# Shaping a minibinder for a head-tail joining protein

The target is a head-tail joining protein from Pseudomonadaceae. The site of interest combines a helical stretch near its N terminus with nearby strand and loop residues, presenting a hydrophobic surface dotted with aspartates.

Target sequence: MSFADLMDDMDAAIMASLNDGTGDYLNAAGAVLAGGVEVILDKDVERLDIVSGMVDRAVTITVRRHLLQPLDRKGSFRLDPADWGADGKTWHIDGIAEDDGHLITFYVVP

The binder has 69 residues and meets this site with two helices and the loop between them.

Starting binder: MSGRDRRELRGAQGRVPVLTQRLMALLARVARRRAAGPGSPVAAQDKAAIRTTRAQIMRDIQIIFALLA

In silico complex, binder last:
Amino acid sequence: MSFADLMDDMDAAIMASLNDGTGDYLNAAGAVLAGGVEVILDKDVERLDIVSGMVDRAVTITVRRHLLQPLDRKGSFRLDPADWGADGKTWHIDGIAEDDGHLITFYVVP
Amino acid sequence: MSGRDRRELRGAQGRVPVLTQRLMALLARVARRRAAGPGSPVAAQDKAAIRTTRAQIMRDIQIIFALLA
Repeated sequence: MSFADLMDDMDAAIMASLNDGTGDYLNAAGAVLAGGVEVILDKDVERLDIVSGMVDRAVTITVRRHLLQPLDRKGSFRLDPADWGADGKTWHIDGIAEDDGHLITFYVVP
Repeated sequence: MSGRDRRELRGAQGRVPVLTQRLMALLARVARRRAAGPGSPVAAQDKAAIRTTRAQIMRDIQIIFALLA
């Protein structure tokens, strides 16, 4: 078992435990690239603007990196209101907060 | 390999099993809390602890691979 396989197994367990629900990953054109993606949605995340030094309130989505093949940085996550309530909307990617090759965290905007 | 490298390798090798056990305990705690209160969001502190522990495991495994390569 390789390092990548071990990390993927560990991250599968983490995502199964921590996900807030599932959603669809869309490319910039709105086509579904992956369905049923486990999503961790974090609201109230602090985002530092390096240029200004200001800290803004942000929303992030964390998913398993390998589910996003190909990665479209201008894509979105569509969360169904029936499953997500007030958070059920299409969340557009507005940057990468963290990417270690196994889990990826995006800043997102409605 | 230098003496400093050998100490760093032994440190990482010793930490990984402890950190893995900590991660499994954190995941078990989340599972118990979800079973006791279905529909409740996972506590931010639990998410943060799991993220931190995962990052520590990753870093130590990377140290091991770098020094044994």

Each step makes one swap in the incumbent, the best design so far. All structures and effects on binding described here are inferred by computation, and none has been observed in an experiment.

## Helix 2 and the target's N-terminal end

The first step swaps M to I at position 58 of the binder, and predicted binding is about the same. Methionine rests against the target's M7 and D100, whereas isoleucine reaches only M7. The D100 contact seems to add little, and the incumbent keeps M58.

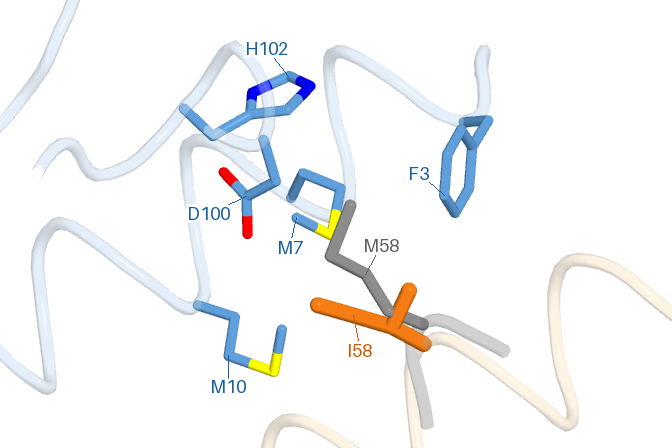
M to I at position 58 near the target's M7 and D100, with the old side chain gray, the new one orange and target residues blue. Dashes in these pictures mark polar contacts in a single prediction; the text follows the consensus of the predictions, so the two can differ.

Next comes Q to V at position 62, which is predicted to bind about as well as the incumbent. Glutamine only grazes the target's F3, and valine finds no lasting partner, so there is apparently little to lose. Q62 stays.

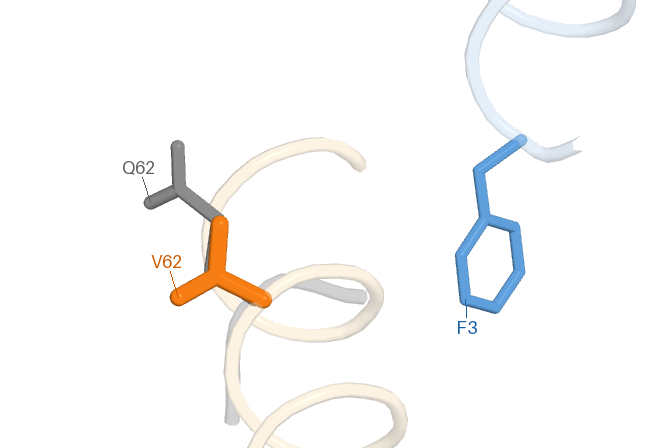
Q to V at position 62, beside the target's F3.

Swapping M to V at position 58 also leaves predicted binding essentially unchanged. Like isoleucine, valine holds on to the target's M7 and lets go of D100. The position seems to tolerate shorter hydrophobic side chains without gaining from them, and the starting design remains the incumbent.

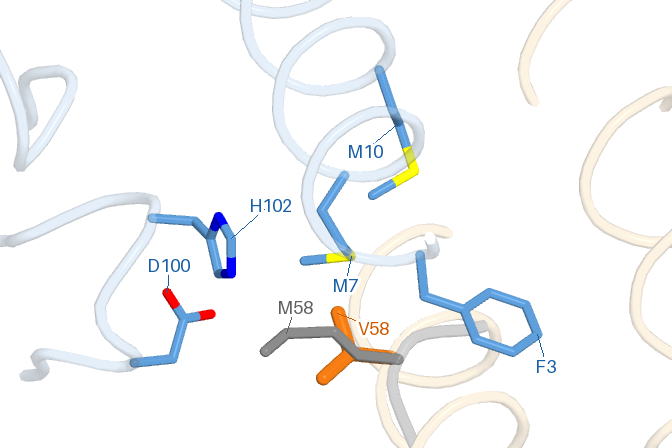
M to V at position 58, with the target's M7 and D100.

## Helix 1 against the target's helix

With V to M at position 30, the design is predicted to bind far worse. Both side chains lie against the target's L18, so the contacts alone do not explain the drop. The longer methionine may fit poorly where compact valine sits comfortably. V30 is kept.

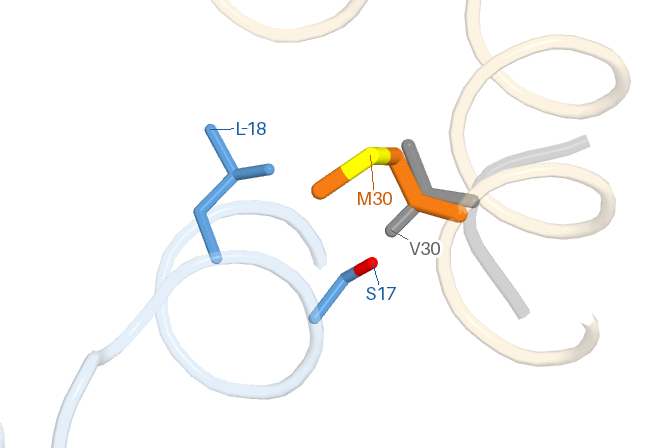
V to M at position 30, next to the target's S17 and L18.

The swap of L to Q at position 27 is also predicted to bind far worse. Leucine nestles against the target's A13 and I14, while the glutamine variant cannot be placed reliably on the target. A polar amide is probably a poor match for this nonpolar patch, and leucine stays.

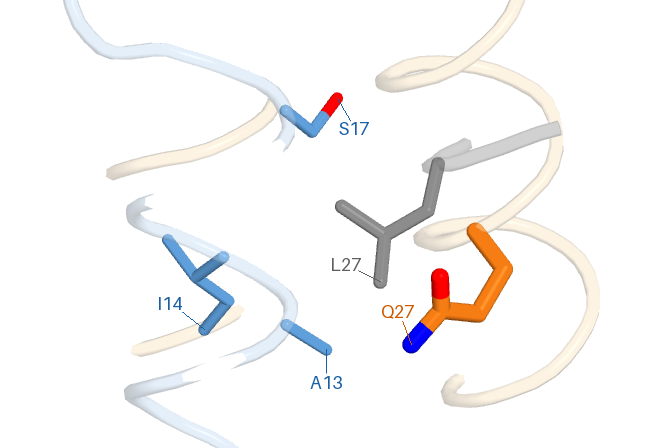
L to Q at position 27, overlaid on the incumbent's pose near the target's A13 and I14.

## The middle of helix 2

Changing R to F at position 51 gives a design predicted to bind better. Arginine forms a salt bridge with the target's D42, whereas phenylalanine settles among the target's I14, L18, I40 and L103. Covering this hydrophobic cluster appears to outweigh the loss of both that bridge and another between the binder's K47 and the target's D20. The F51 design becomes the incumbent.

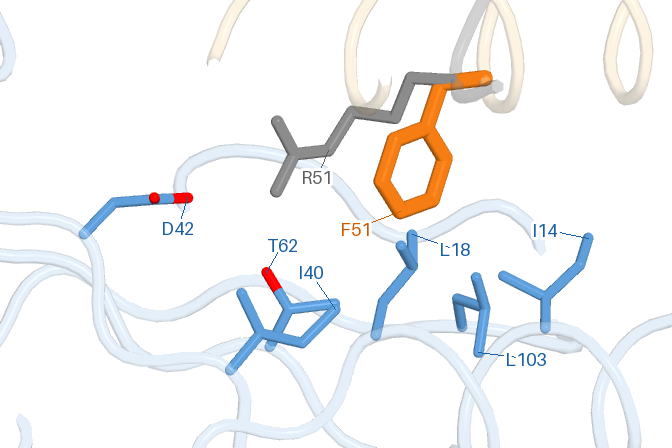
R to F at position 51, among the target's I14, L18, I40, D42 and L103.

One helical turn along, R to M at position 54 is predicted to bind far worse. Arginine does two jobs, lying against the target's M10, I14 and L103 while pairing its charge with D11 and D100. The methionine variant has no dependable modelled pose, plausibly because it can mimic the greasy stem but not the charged tip. R54 remains.

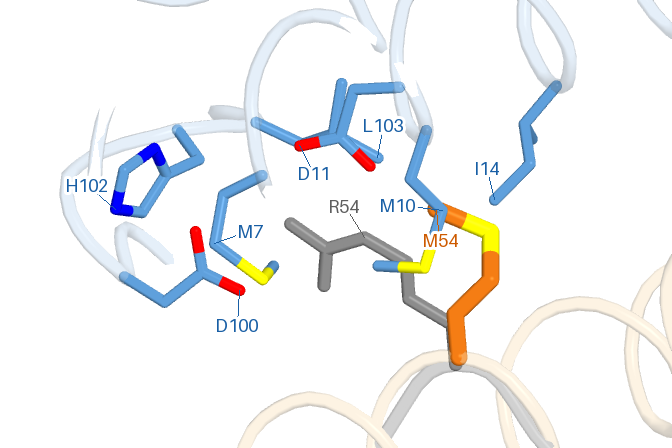
R to M at position 54, overlaid on the incumbent's pose with the target's M10, D11, I14, D100 and L103.

## Around the end of the target's helix

Back on helix 1, R to K at position 34 makes little difference to predicted binding. Arginine hydrogen bonds to the target's backbone at S17 and N19, and lysine keeps the S17 bond. The binder's V42 and F51 also lose touch with the target's L18 and L103, respectively, at no evident cost. The incumbent retains arginine.

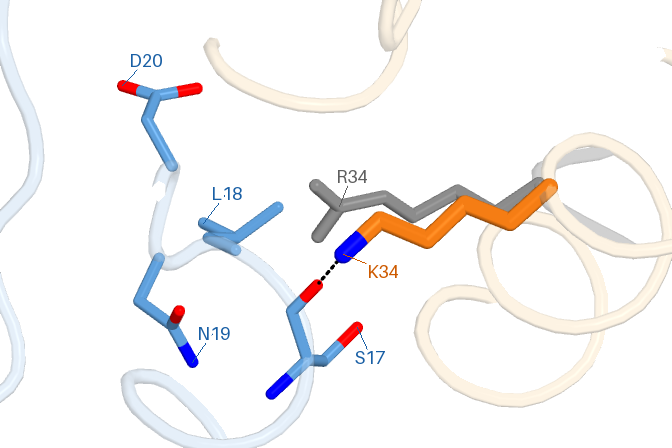
R to K at position 34, by the target's S17 and N19.

A design with K to A at position 47 is predicted to bind worse. Lysine makes a salt bridge with the target's D42, while alanine merely brushes the target's L18. Losing the charge pair is the likely cost, and K47 stays.

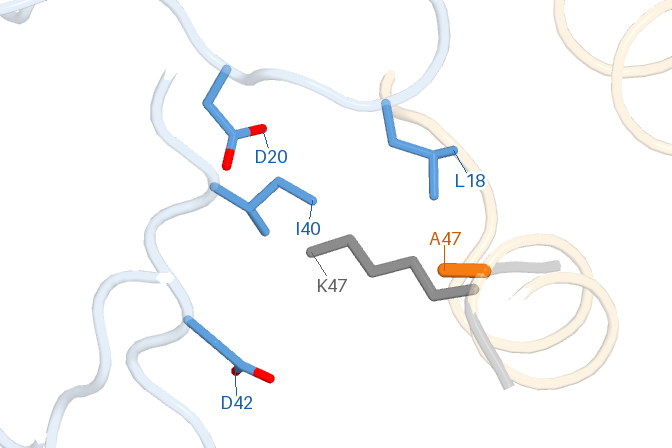
K to A at position 47, near the target's L18 and D42.

The next swap, F to A at position 51, is likewise predicted to bind worse. The ring's contacts with the target's I14, L18, I40 and L103 vanish, and a methyl group seems too small to replace them. A new contact between the binder's F65 and the target's L6 does not make up the difference, so F51 is retained.

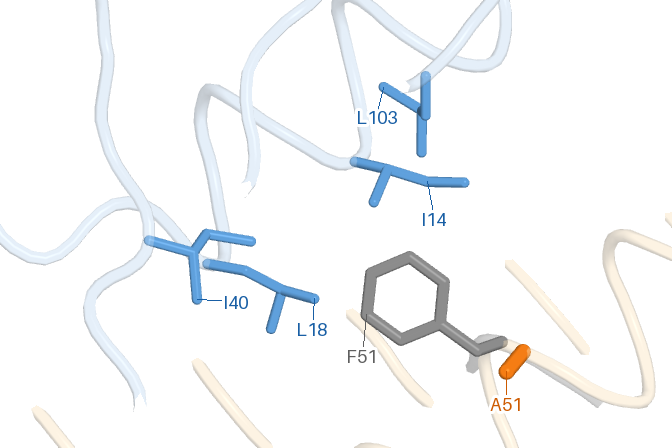
F to A at position 51, facing the target's I14, L18, I40 and L103.

After R to L at position 34, predicted binding is far worse. Leucine's side chain cannot donate the hydrogen bonds that arginine makes to the target's backbone at S17 and N19. That may be why no trustworthy arrangement of the complex emerges, and the swap is dropped.

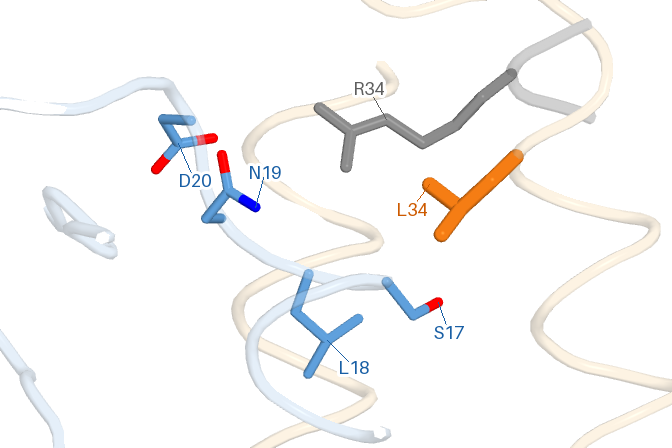
R to L at position 34, overlaid on the incumbent's pose beside the target's S17 and N19.

Another replacement, R to Y at position 34, is predicted to bind worse. Tyrosine can donate a hydrogen bond, yet it makes no consistent contact with the target. Its rigid ring probably cannot bring the hydroxyl to the backbone that flexible arginine and lysine reach. R34 stays again.

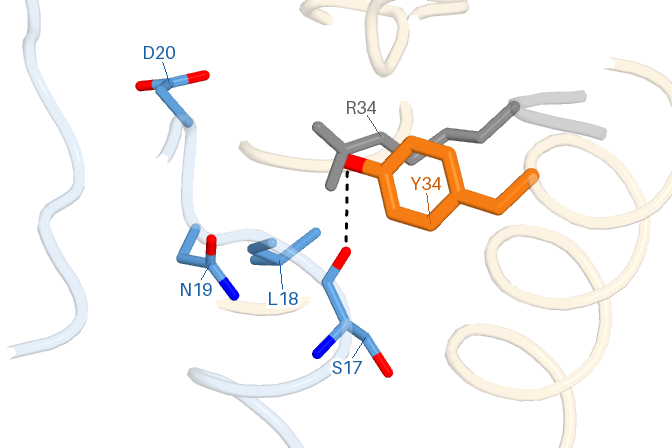
R to Y at position 34, with the target's S17 through D20.

## Along the face of helix 1

Swapping L to F at position 27 yields a design predicted to bind far worse. The ring touches the target's M10 and A13 instead of A13 and I14, and the binder's L23 and V42 lose their respective contacts with the target's I14 and L18. Taken with the glutamine result, this suggests that shape matters here as well as hydrophobicity. Leucine is kept.

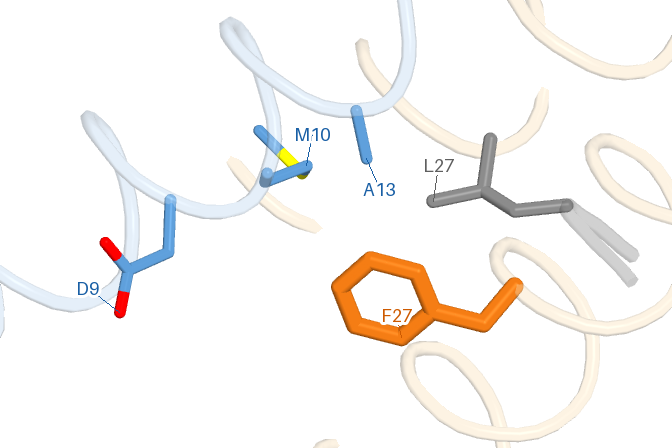
L to F at position 27 near the target's M10 and A13, with the earlier binder overlaid on the new pose.

With A to R at position 31, the binder is predicted to bind better. Alanine has no stable contact, but arginine is long enough to hydrogen bond to the target's S17. The binder's L27 now touches that serine too, although F51 loses the target's I14. A firmer hold on the serine plausibly explains the gain, and R31 joins F51 in the incumbent.

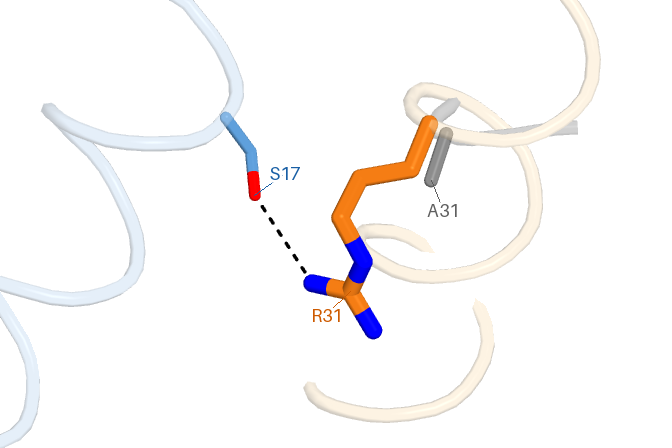
A to R at position 31, beside the target's S17.

On this new background, R to K at position 34 again leaves predicted binding about level. This time lysine preserves the hydrogen bonds to the target's backbone at both S17 and N19, supporting the idea that either long, positive side chain can serve. The incumbent is unchanged.

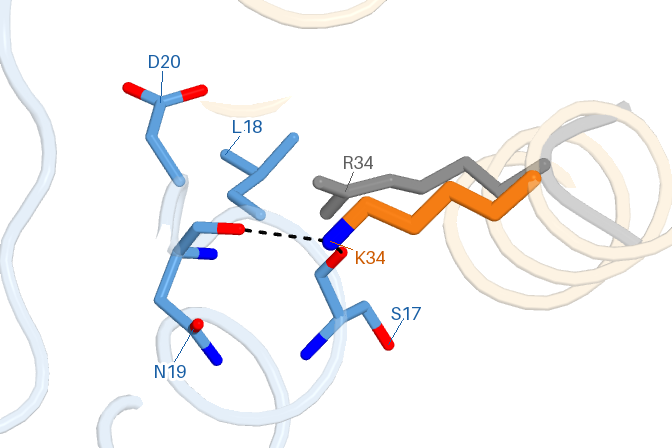
R to K at position 34, alongside the target's S17 through D20.

## The far end of helix 2

The swap of D to N at position 60 is predicted to bind much like the incumbent. Neither side chain engages the target in a sustained way, which is presumably why removing the charge matters so little. D60 stays.

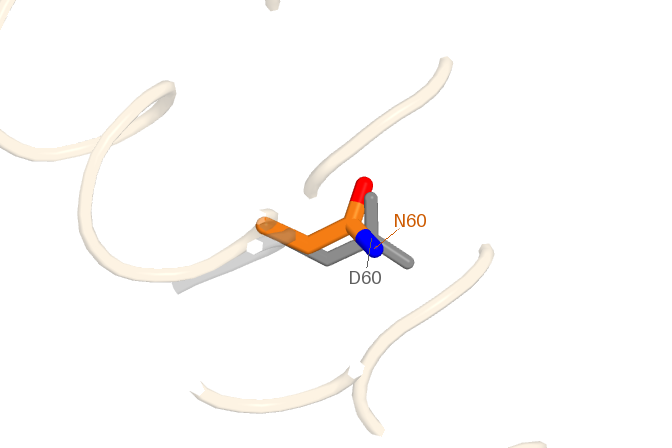
D to N at position 60, with no target residue close enough to be drawn.

Next door, I to L at position 61 is predicted to bind better. Both isomers sit against the target's F3 and L6, so the differences show up elsewhere: the binder's M58 gains the target's F3, F65 gains L6, and F51 regains I14. Moving the branch point away from the backbone may let the helix seat more snugly. L61 is carried forward.

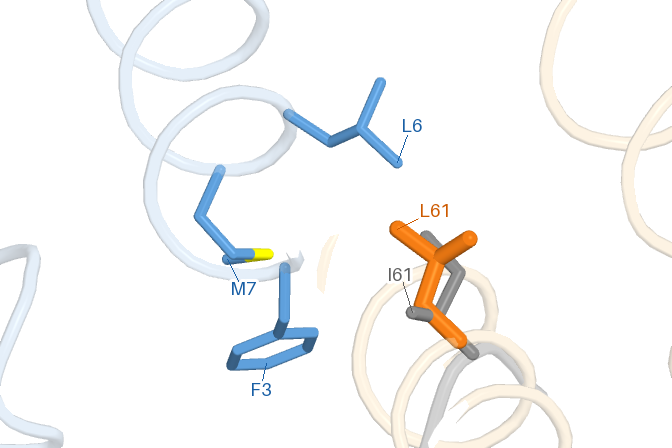
I to L at position 61, with the target's F3, L6 and M7.

Changing L to D at position 61 makes predicted binding far worse. Aspartate keeps the target's F3 but loses L6, and the binder moves on the site. Its L19 picks up the target's F3, its L23 trades I14 for F3 and L6, and its L27 leaves A13 and I14. The cost of burying a charge against hydrophobic residues probably drives the rearrangement. Leucine stays.

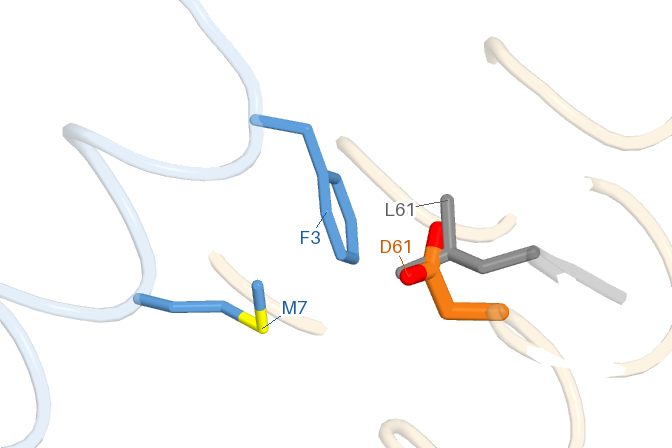
L to D at position 61 near the target's F3 and M7, with the earlier binder overlaid on the new pose.

## The whole interface

The best design in the series carries three swaps: R to F at position 51, A to R at position 31 and I to L at position 61. It is predicted to bind far better than the start, and its interface is modelled with confidence.

Final binder: MSGRDRRELRGAQGRVPVLTQRLMALLARVRRRRAAGPGSPVAAQDKAAIFTTRAQIMRDLQIIFALLA

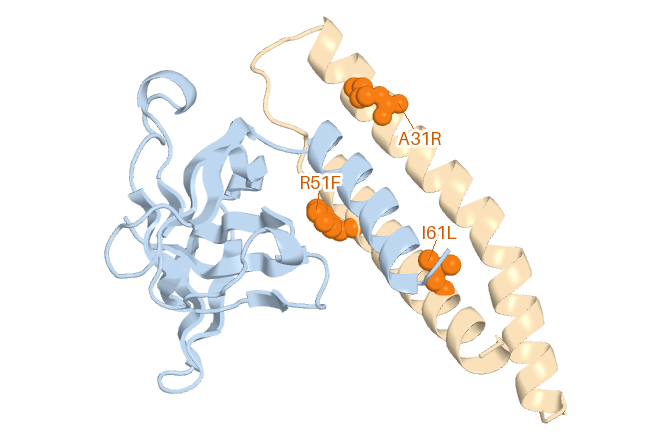
The final complex, with the target pale blue, the binder pale orange and the side chains that differ from the start shown as orange spheres.

## What this target wants from a binder

The predictions favor a closely fitted hydrophobic face. On the binder, that means leucine at 27 against the target's A13 and I14, compact valine at 30 against L18, a large nonpolar group such as phenylalanine at 51 spanning I14, L18, I40 and L103, and leucine at 61 against F3 and L6.

Around that face, they favor long, positively charged side chains. The binder's R54 pairs with the target's D11 and D100, K47 pairs with D42, R31 hydrogen bonds to S17, and arginine or lysine at 34 reaches the backbone where the target's helix ends. Binder positions 58, 60 and 62 seem indifferent to the few swaps tried.

The predictions argue against a polar or aromatic residue at 27, a longer side chain at 30, a negative charge at 61, trimming 51 to alanine, and giving up the positive side chain at 34, 47 or 54.